The binder covered a largely helical surface of acyl carrier protein from Pseudomonas, where exposed leucine, isoleucine, valine and methionine side chains form a hydrophobic patch bordered by charged residues. The binder was a miniprotein of 90 residues. All structures and outcomes here were computed by a structure prediction model, not measured, and real binding may differ.

Target sequence: MHDIHETVREVVLRHTEAALAFLDLGPIDTQLRFDHLGASSLDIITIVSDAMRELRIKVPVEQLNSLSSIDALIDALSGAVAARASA

Starting binder sequence: PFEYVIRVLELTAEAIDSPDPEGLLSEAHANYWYFLQAIEDPGDEQIKRIREALRALDRAVEGAIYLGIPLSAVREQILSRIDEVKRLMQ

Predicted complex (target, then binder):
């Protein structure tokens, strides 16, 4: 089985780079907080929605309110993908 | 080409409190497309920044609808992006 976490990481990073391209950040450190990267709540919404559509999952919106970093998003979506695979 | 940008912004703002935002956002998306087709100098820095800001606004609004987040819950953020685009048009 391919590593779910690695798959989700790739998807999230690709959408993060696309959504934040206008900030010209260069390589993105996933440990940084979204607000330290200059990302707004609208940028986070874009990244999350695009990643969820590609991964074919949907996470309850209340779980999204606590996301502060790219790593946190990767972890949350990885859990949802794993849960779908176990169902 | 800025007439289409103004329409995108007006329609997006109207959608915030609309009971049925899909029609307004569909028209906003059409005007974004018209703006892209009307661009004479795509390398112009002002044009590039407006294009990117409009794309980011469009994706975020569509994402909020996809996630079931009402646009009124992110009103201030949407209006802030609209104001940013207006500043870029100067």
């Amino acid at each position: 089985m391919h590593d779910i976490h690695e798959t989700v990481r790739e998807v999230v990073l690709r959408h993060t780079e696309a959504a934040l391209a206008f900030l010209d950040l260069g390589p993105i450190d996933t440990q940084l907080r979204f607000d330290h990267l200059g990302a707004s709540s609208l940028d986070i919404i874009t990244i999350v929605s695009d990643a969820m559509r590609e991964l074919r999952i949907k996470v309850p919106v209340e779980q999204l309110n606590s996301l502060s970093s790219i790593d946190a998003l990767i972890d949350a979506l990885s859990g949802a993908v794993a849960a779908r695979a176990s169902a | 080409p800025f007439e289409y940008v103004i329409r995108v912004l007006e329609l997006t703002a109207e959608a915030i409190d609309s009971p049925d935002p899909e029609g307004l956002l569909s028209e906003a998306h059409a005007n974004y497309w018209y703006f892209l087709q009307a661009i004479e100098d795509p390398g112009d820095e002002q044009i590039k920044r407006i294009r990117e800001a409009l794309r980011a606004l469009d994706r975020a609004v569509e994402g909020a609808i996809y996630l079931g987040i009402p646009l009124s819950a992110v009103r201030e953020q949407i209006l802030s992006r609209i104001d940013e685009v207006k500043r870029l048009m100067q």

At the outset, binder helix 3 and the following loop lay against target Ile45, Ser49, Met52 and their neighbours, while helix 4 gathered around target Leu42. Binder Arg59 and Arg81 formed salt bridges with target Asp50 and Asp43, respectively. Each edit was made to the baseline, meaning the best binder design up to that point, and judged against it.

## Design 1: p.Arg59Pro

The edit p.Arg59Pro, in helix 3, gave a poorer predicted binder. Arg59 had paired with target Asp50, despite lying near the like charge of target Arg53, whereas the proline variant could not be placed on the target with confidence. Proline removes the charge and lacks the backbone amide hydrogen that a helix uses, so either loss could have contributed.

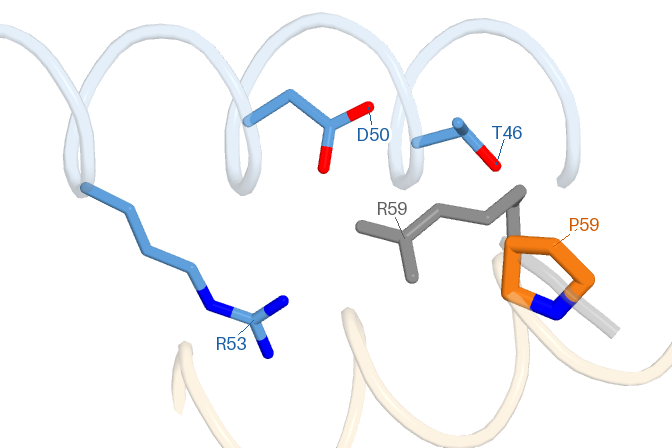
Binder edit p.Arg59Pro, with the old side chain in gray, the new one in orange, and target Thr46, Asp50 and Arg53 in blue. These views use one predicted model apiece and draw its polar contacts as dashes; the text counts only contacts that most of the models share.

## Design 2: p.Gln77Phe

With p.Gln77Phe in helix 4, the design scored about level with the baseline, and glutamine was retained. Gln77 had rested against target Leu42, and phenylalanine kept that contact while also reaching target Ser41. The ring was accommodated, but its broader contact brought no evident advantage.

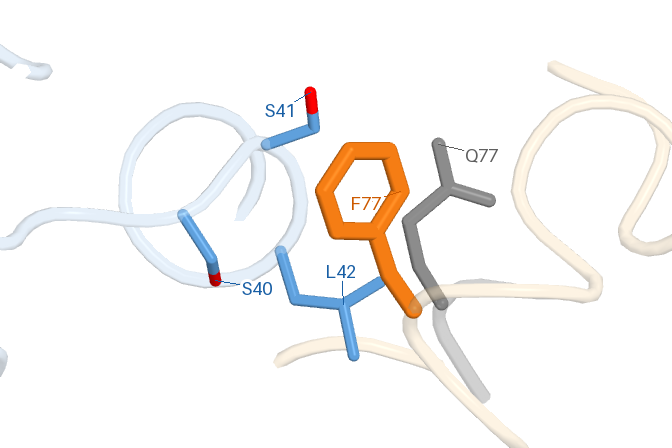
Binder edit p.Gln77Phe beside target Ser40, Ser41 and Leu42.

## Design 3: p.Gln77His

At the same position, p.Gln77His made binding less likely, by the model. Where glutamine had touched target Leu42, histidine left the arrangement of the complex uncertain. Size alone seems an unlikely cause, since the larger phenylalanine was tolerated, and the contacts did not explain the difference.

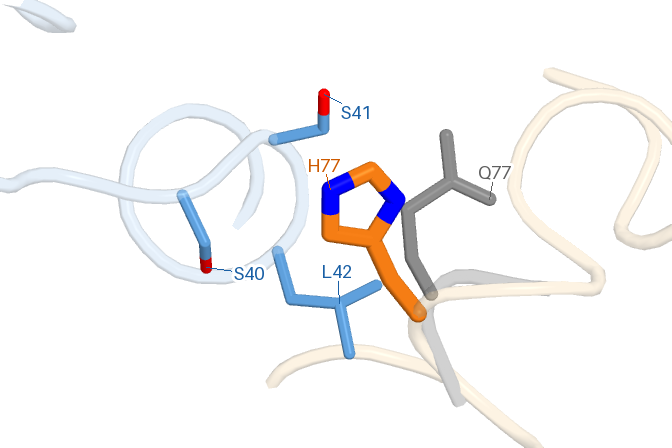
Target Ser40, Ser41 and Leu42 with binder edit p.Gln77His.

## Design 4: p.Ala64Ile

The design carrying p.Ala64Ile, in helix 3, was expected to be a weaker binder. The alanine methyl group had lain against target Ile45, and no reliable binding position emerged with isoleucine. There may have been too little room for a larger, branched side chain, however well its hydrophobic character matched the patch.

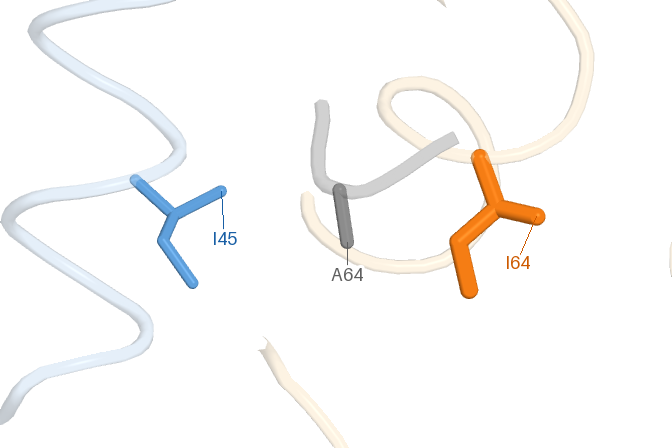
Binder edit p.Ala64Ile near target Ile45, with the variant laid onto the earlier design's pose.

## Design 5: p.Val74Trp

The modelled interface deteriorated with p.Val74Trp, in helix 4. Valine had been among the side chains surrounding target Leu42, but with tryptophan the model was unsure where the binder sat. The bulky indole probably could not fit into this cluster, and the starting sequence remained the baseline.

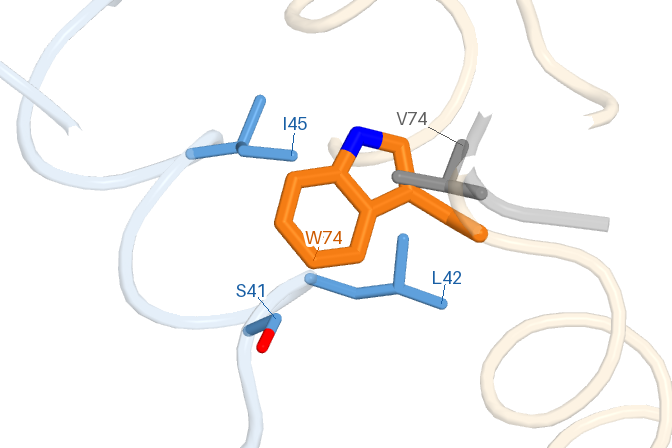
Binder edit p.Val74Trp with target Ser41, Leu42 and Ile45.

## Design 6: p.Glu52Asp

The edit p.Glu52Asp, in helix 3, gave a better predicted binder, which became the baseline. Neither glutamate nor aspartate made a consistent contact with the target at this stage. The edit kept the negative charge and shortened the side chain by one methylene group, but the contacts offered no explanation for the gain.

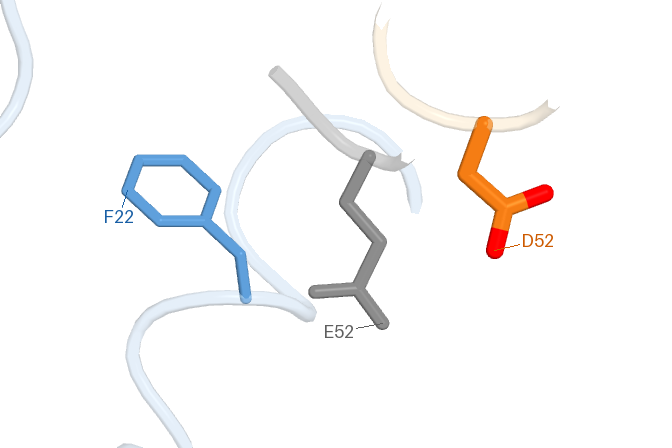
Binder edit p.Glu52Asp shown with target Phe22.

## Design 7: p.Ile69Trp

With p.Ile69Trp, in the loop between helices 3 and 4, the design scored far below the baseline. Isoleucine had nestled against target Ile45 and Val61, whereas the tryptophan variant had no dependable placement. This hydrophobic spot appeared to suit a compact aliphatic side chain much better than a wide, rigid ring system.

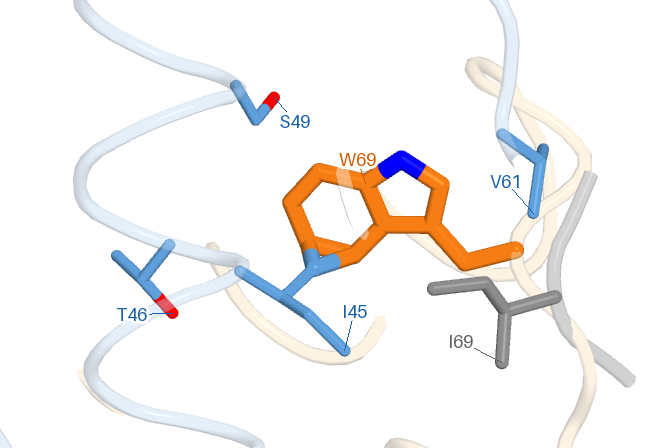
Binder edit p.Ile69Trp with target Ile45, Thr46, Ser49 and Val61.

## Design 8: p.Leu67Val

The helix 3 edit p.Leu67Val made the design far less likely to bind, by the model. In the baseline, leucine contacted target Ile45, Val48, Ser49, Met52 and Leu64, at the heart of the hydrophobic patch. No convincing complex was obtained with valine. Being shorter and branched closer to the backbone, it probably could not fill the same space, and it is also less favorable in a helix.

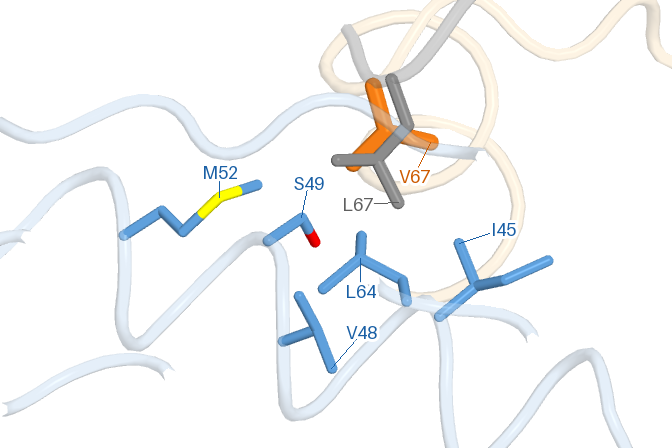
Binder edit p.Leu67Val among target Ile45, Val48, Ser49, Met52 and Leu64.

## Design 9: p.Arg59Asn

A weaker binder was expected from p.Arg59Asn. The salt bridge to target Asp50 became a hydrogen bond, while a backbone hydrogen bond from binder Ala60 to target Thr46 and a hydrogen bond from binder Arg81 to target Ser40 were lost. Removing the positive charge near target Arg53 apparently did not make up for these changes.

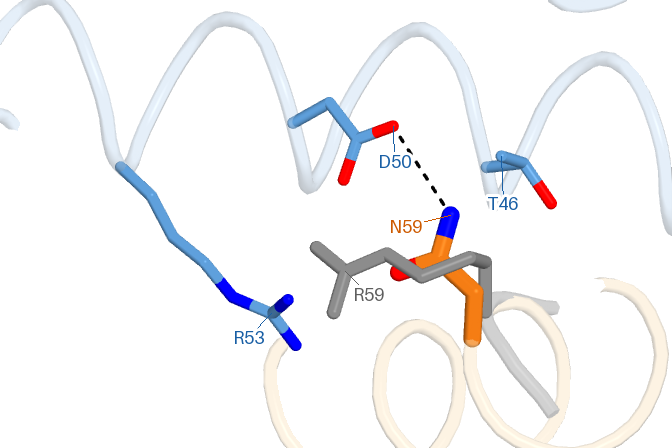
Binder edit p.Arg59Asn beside target Thr46, Asp50 and Arg53.

## Design 10: p.Glu62Trp

Predicted binding was essentially unchanged by p.Glu62Trp, in helix 3, and the edit was not kept. Glutamate had formed a salt bridge with target Arg53 in the baseline, while tryptophan found no lasting partner and the binder sat differently. The salt bridge may have been dispensable, although the altered pose makes that inference uncertain.

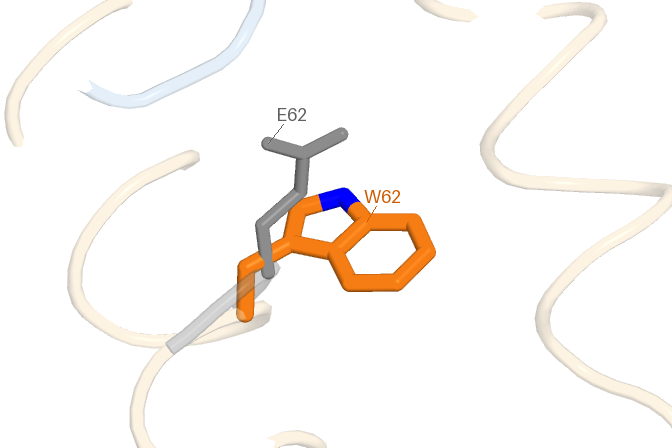
Binder edit p.Glu62Trp, with the old binder laid onto the new pose and no target residue close enough to draw.

## Design 11: p.Val74Ile

The design with p.Val74Ile scored about the same as the baseline, which stayed in place. Isoleucine preserved the contact with target Leu42 and added one with target Ile45. However, binder Ile78 lost its contact with target Leu42, and binder Arg81 its salt bridge with target Asp43, so gains and losses may have cancelled.

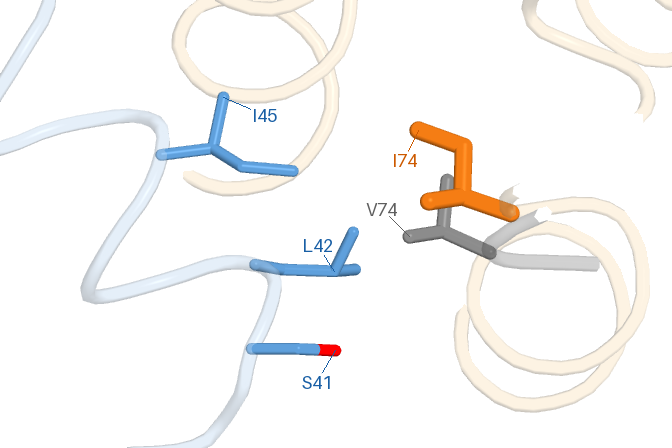
Target Ser41, Leu42 and Ile45 with binder edit p.Val74Ile.

## Design 12: p.Arg59Ala

After p.Arg59Ala, the modelled interface deteriorated. The charge that had paired with target Asp50 was gone, and the binder could not be positioned reliably. Because alanine suits helices well, loss of the salt bridge is the simplest explanation shared by the proline, asparagine and alanine variants.

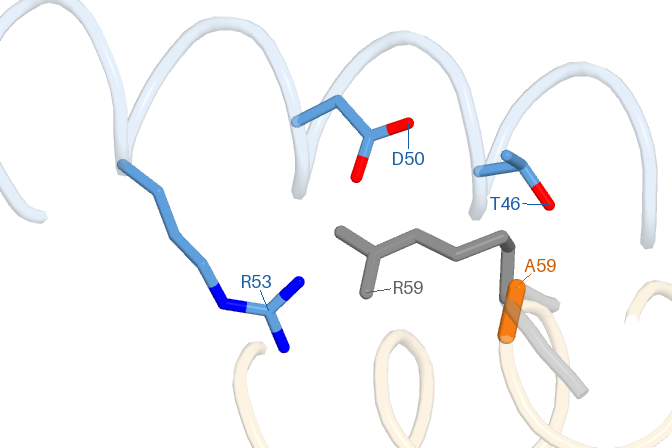
Binder edit p.Arg59Ala with target Thr46, Asp50 and Arg53.

## Design 13: p.Ala60Gly

The helix 3 edit p.Ala60Gly made binding more likely, by the model, and was carried forward alongside Asp52. Glycine gave up alanine's contact with target Leu42 but kept the backbone hydrogen bond to target Thr46. Earlier in the helix, binder Asp52 and Ala56 now lay against target Phe22, and binder Arg55 formed a hydrogen bond to the backbone of target Ala18.

In exchange, binder Leu67 no longer touched target Val48, and binder Gln77 and Arg81 lost contact with target Leu42. Removing the methyl group may have let the helix settle toward target Phe22, outweighing these losses and glycine's usual cost to helix stability.

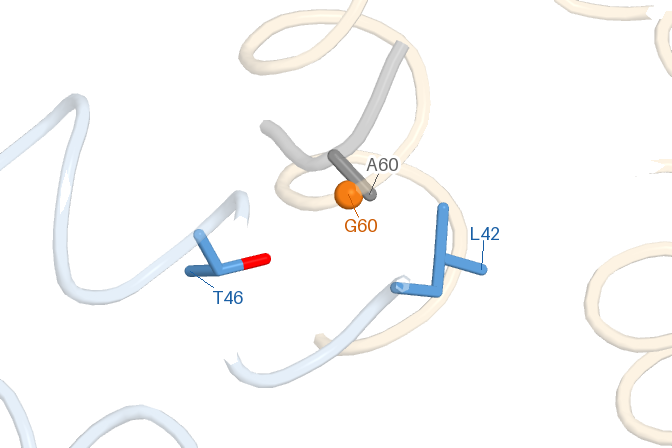
Binder edit p.Ala60Gly beside target Leu42 and Thr46.

## Design 14: p.Arg55Gln

The edit p.Arg55Gln, in helix 3, produced a poorer predicted binder than the new baseline. Arginine had donated a hydrogen bond to the backbone of target Ala18, whereas glutamine made no persistent target contact. Glutamine can also donate hydrogen bonds, but it was probably too short to span this gap.

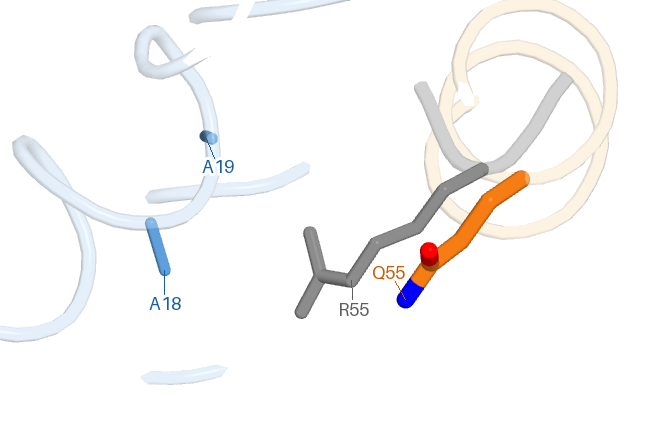
Binder edit p.Arg55Gln with target Ala18 and Ala19.

## Design 15: p.Ala64Gly

With p.Ala64Gly, the design was about as likely to bind as the baseline, by the model, and alanine stayed. Ala64 by now only grazed target Ile45. Glycine made no regular contact, and the binder adopted a different pose. Together with the isoleucine result on an earlier baseline, this suggested that smallness mattered more here than the methyl contact.

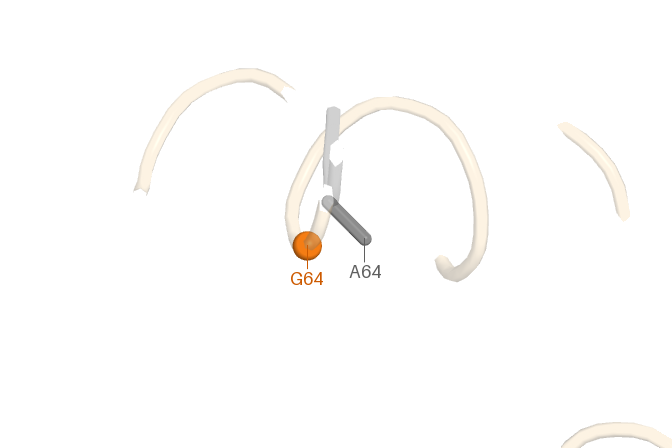
Binder edit p.Ala64Gly, with the old binder laid onto the new pose and no target residue near enough to show.

## Design 16: p.Arg81Lys

The modelled interface was neither clearly better nor worse with p.Arg81Lys, in helix 4, so arginine was retained. Arg81 had both touched target Phe22 and formed a salt bridge with target Asp43. Lysine kept only the salt bridge, suggesting that positive charge was the more useful feature.

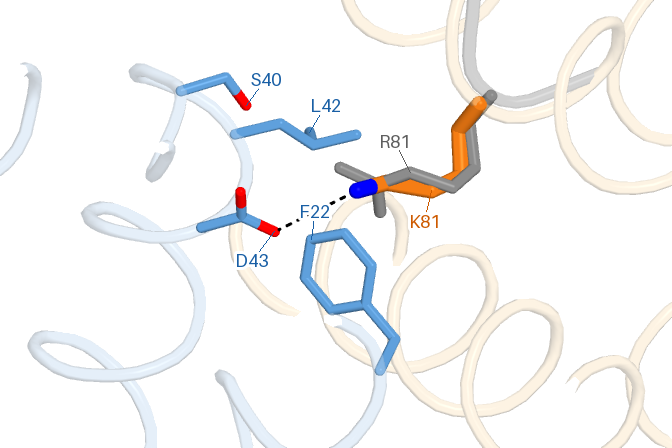
Binder edit p.Arg81Lys with target Phe22, Ser40, Leu42 and Asp43.

## Design 17: p.Lys48Arg

With p.Lys48Arg, in helix 3, the design scored above the baseline and replaced it. Lysine had made no stable target contact, whereas arginine formed a salt bridge with target Asp24, in a loop. Its longer reach and broad guanidinium group may have allowed the pairing. Binder Glu45 also came close to target Asp24, but any repulsion between them was apparently outweighed.

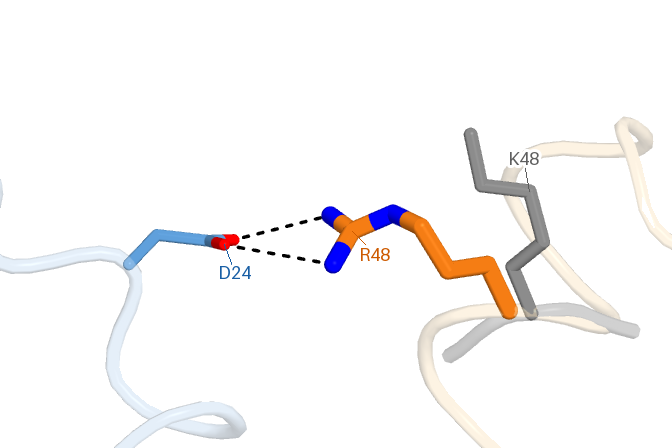
Binder edit p.Lys48Arg beside target Asp24.

## The resulting binder and the target's preferences

Design 17 was the best overall, combining p.Lys48Arg, p.Glu52Asp and p.Ala60Gly. It scored far above the starting design, and its interface was predicted with confidence.

Final binder sequence: PFEYVIRVLELTAEAIDSPDPEGLLSEAHANYWYFLQAIEDPGDEQIRRIRDALRALDRGVEGAIYLGIPLSAVREQILSRIDEVKRLMQ

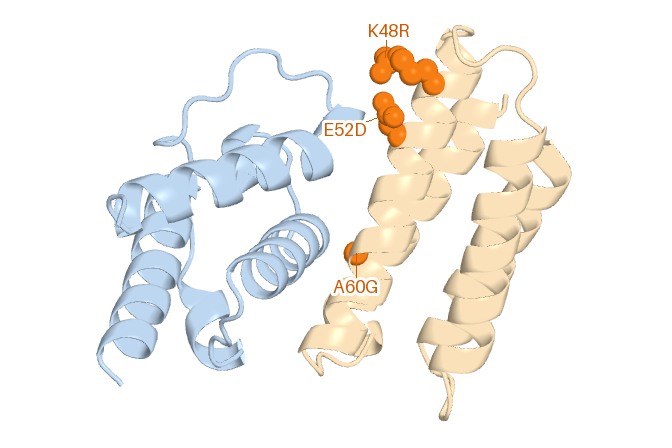
The whole final complex, with the target in pale blue, the binder in pale orange and the side chains that differ from the start as orange spheres.

The predictions favored a closely fitted aliphatic centre, with binder Leu67 against target Ser49 and Met52, binder Ile69 against target Ile45 and Val61, and binder Val74 and Ile78 against target Leu42. Around it, they favored positive side chains facing the target's aspartates: Arg48 for Asp24, Arg59 for Asp50, and arginine or lysine at binder position 81 for Asp43. Helix 3 did best with glycine at position 60, a small residue at 64, and the long Arg55 reaching the backbone of target Ala18. Binder Asp52 was also preferred and ended up against target Phe22, although its benefit preceded that contact.

The predictions argued most strongly against valine at binder position 67 and tryptophan at 69. They also disfavored isoleucine at 64, tryptophan at 74, histidine at 77, and every neutral replacement tried for Arg55 or Arg59. Tryptophan at 62, isoleucine at 74 and phenylalanine at 77 were tolerated, but added hydrophobic bulk did not improve predicted binding at any position tested.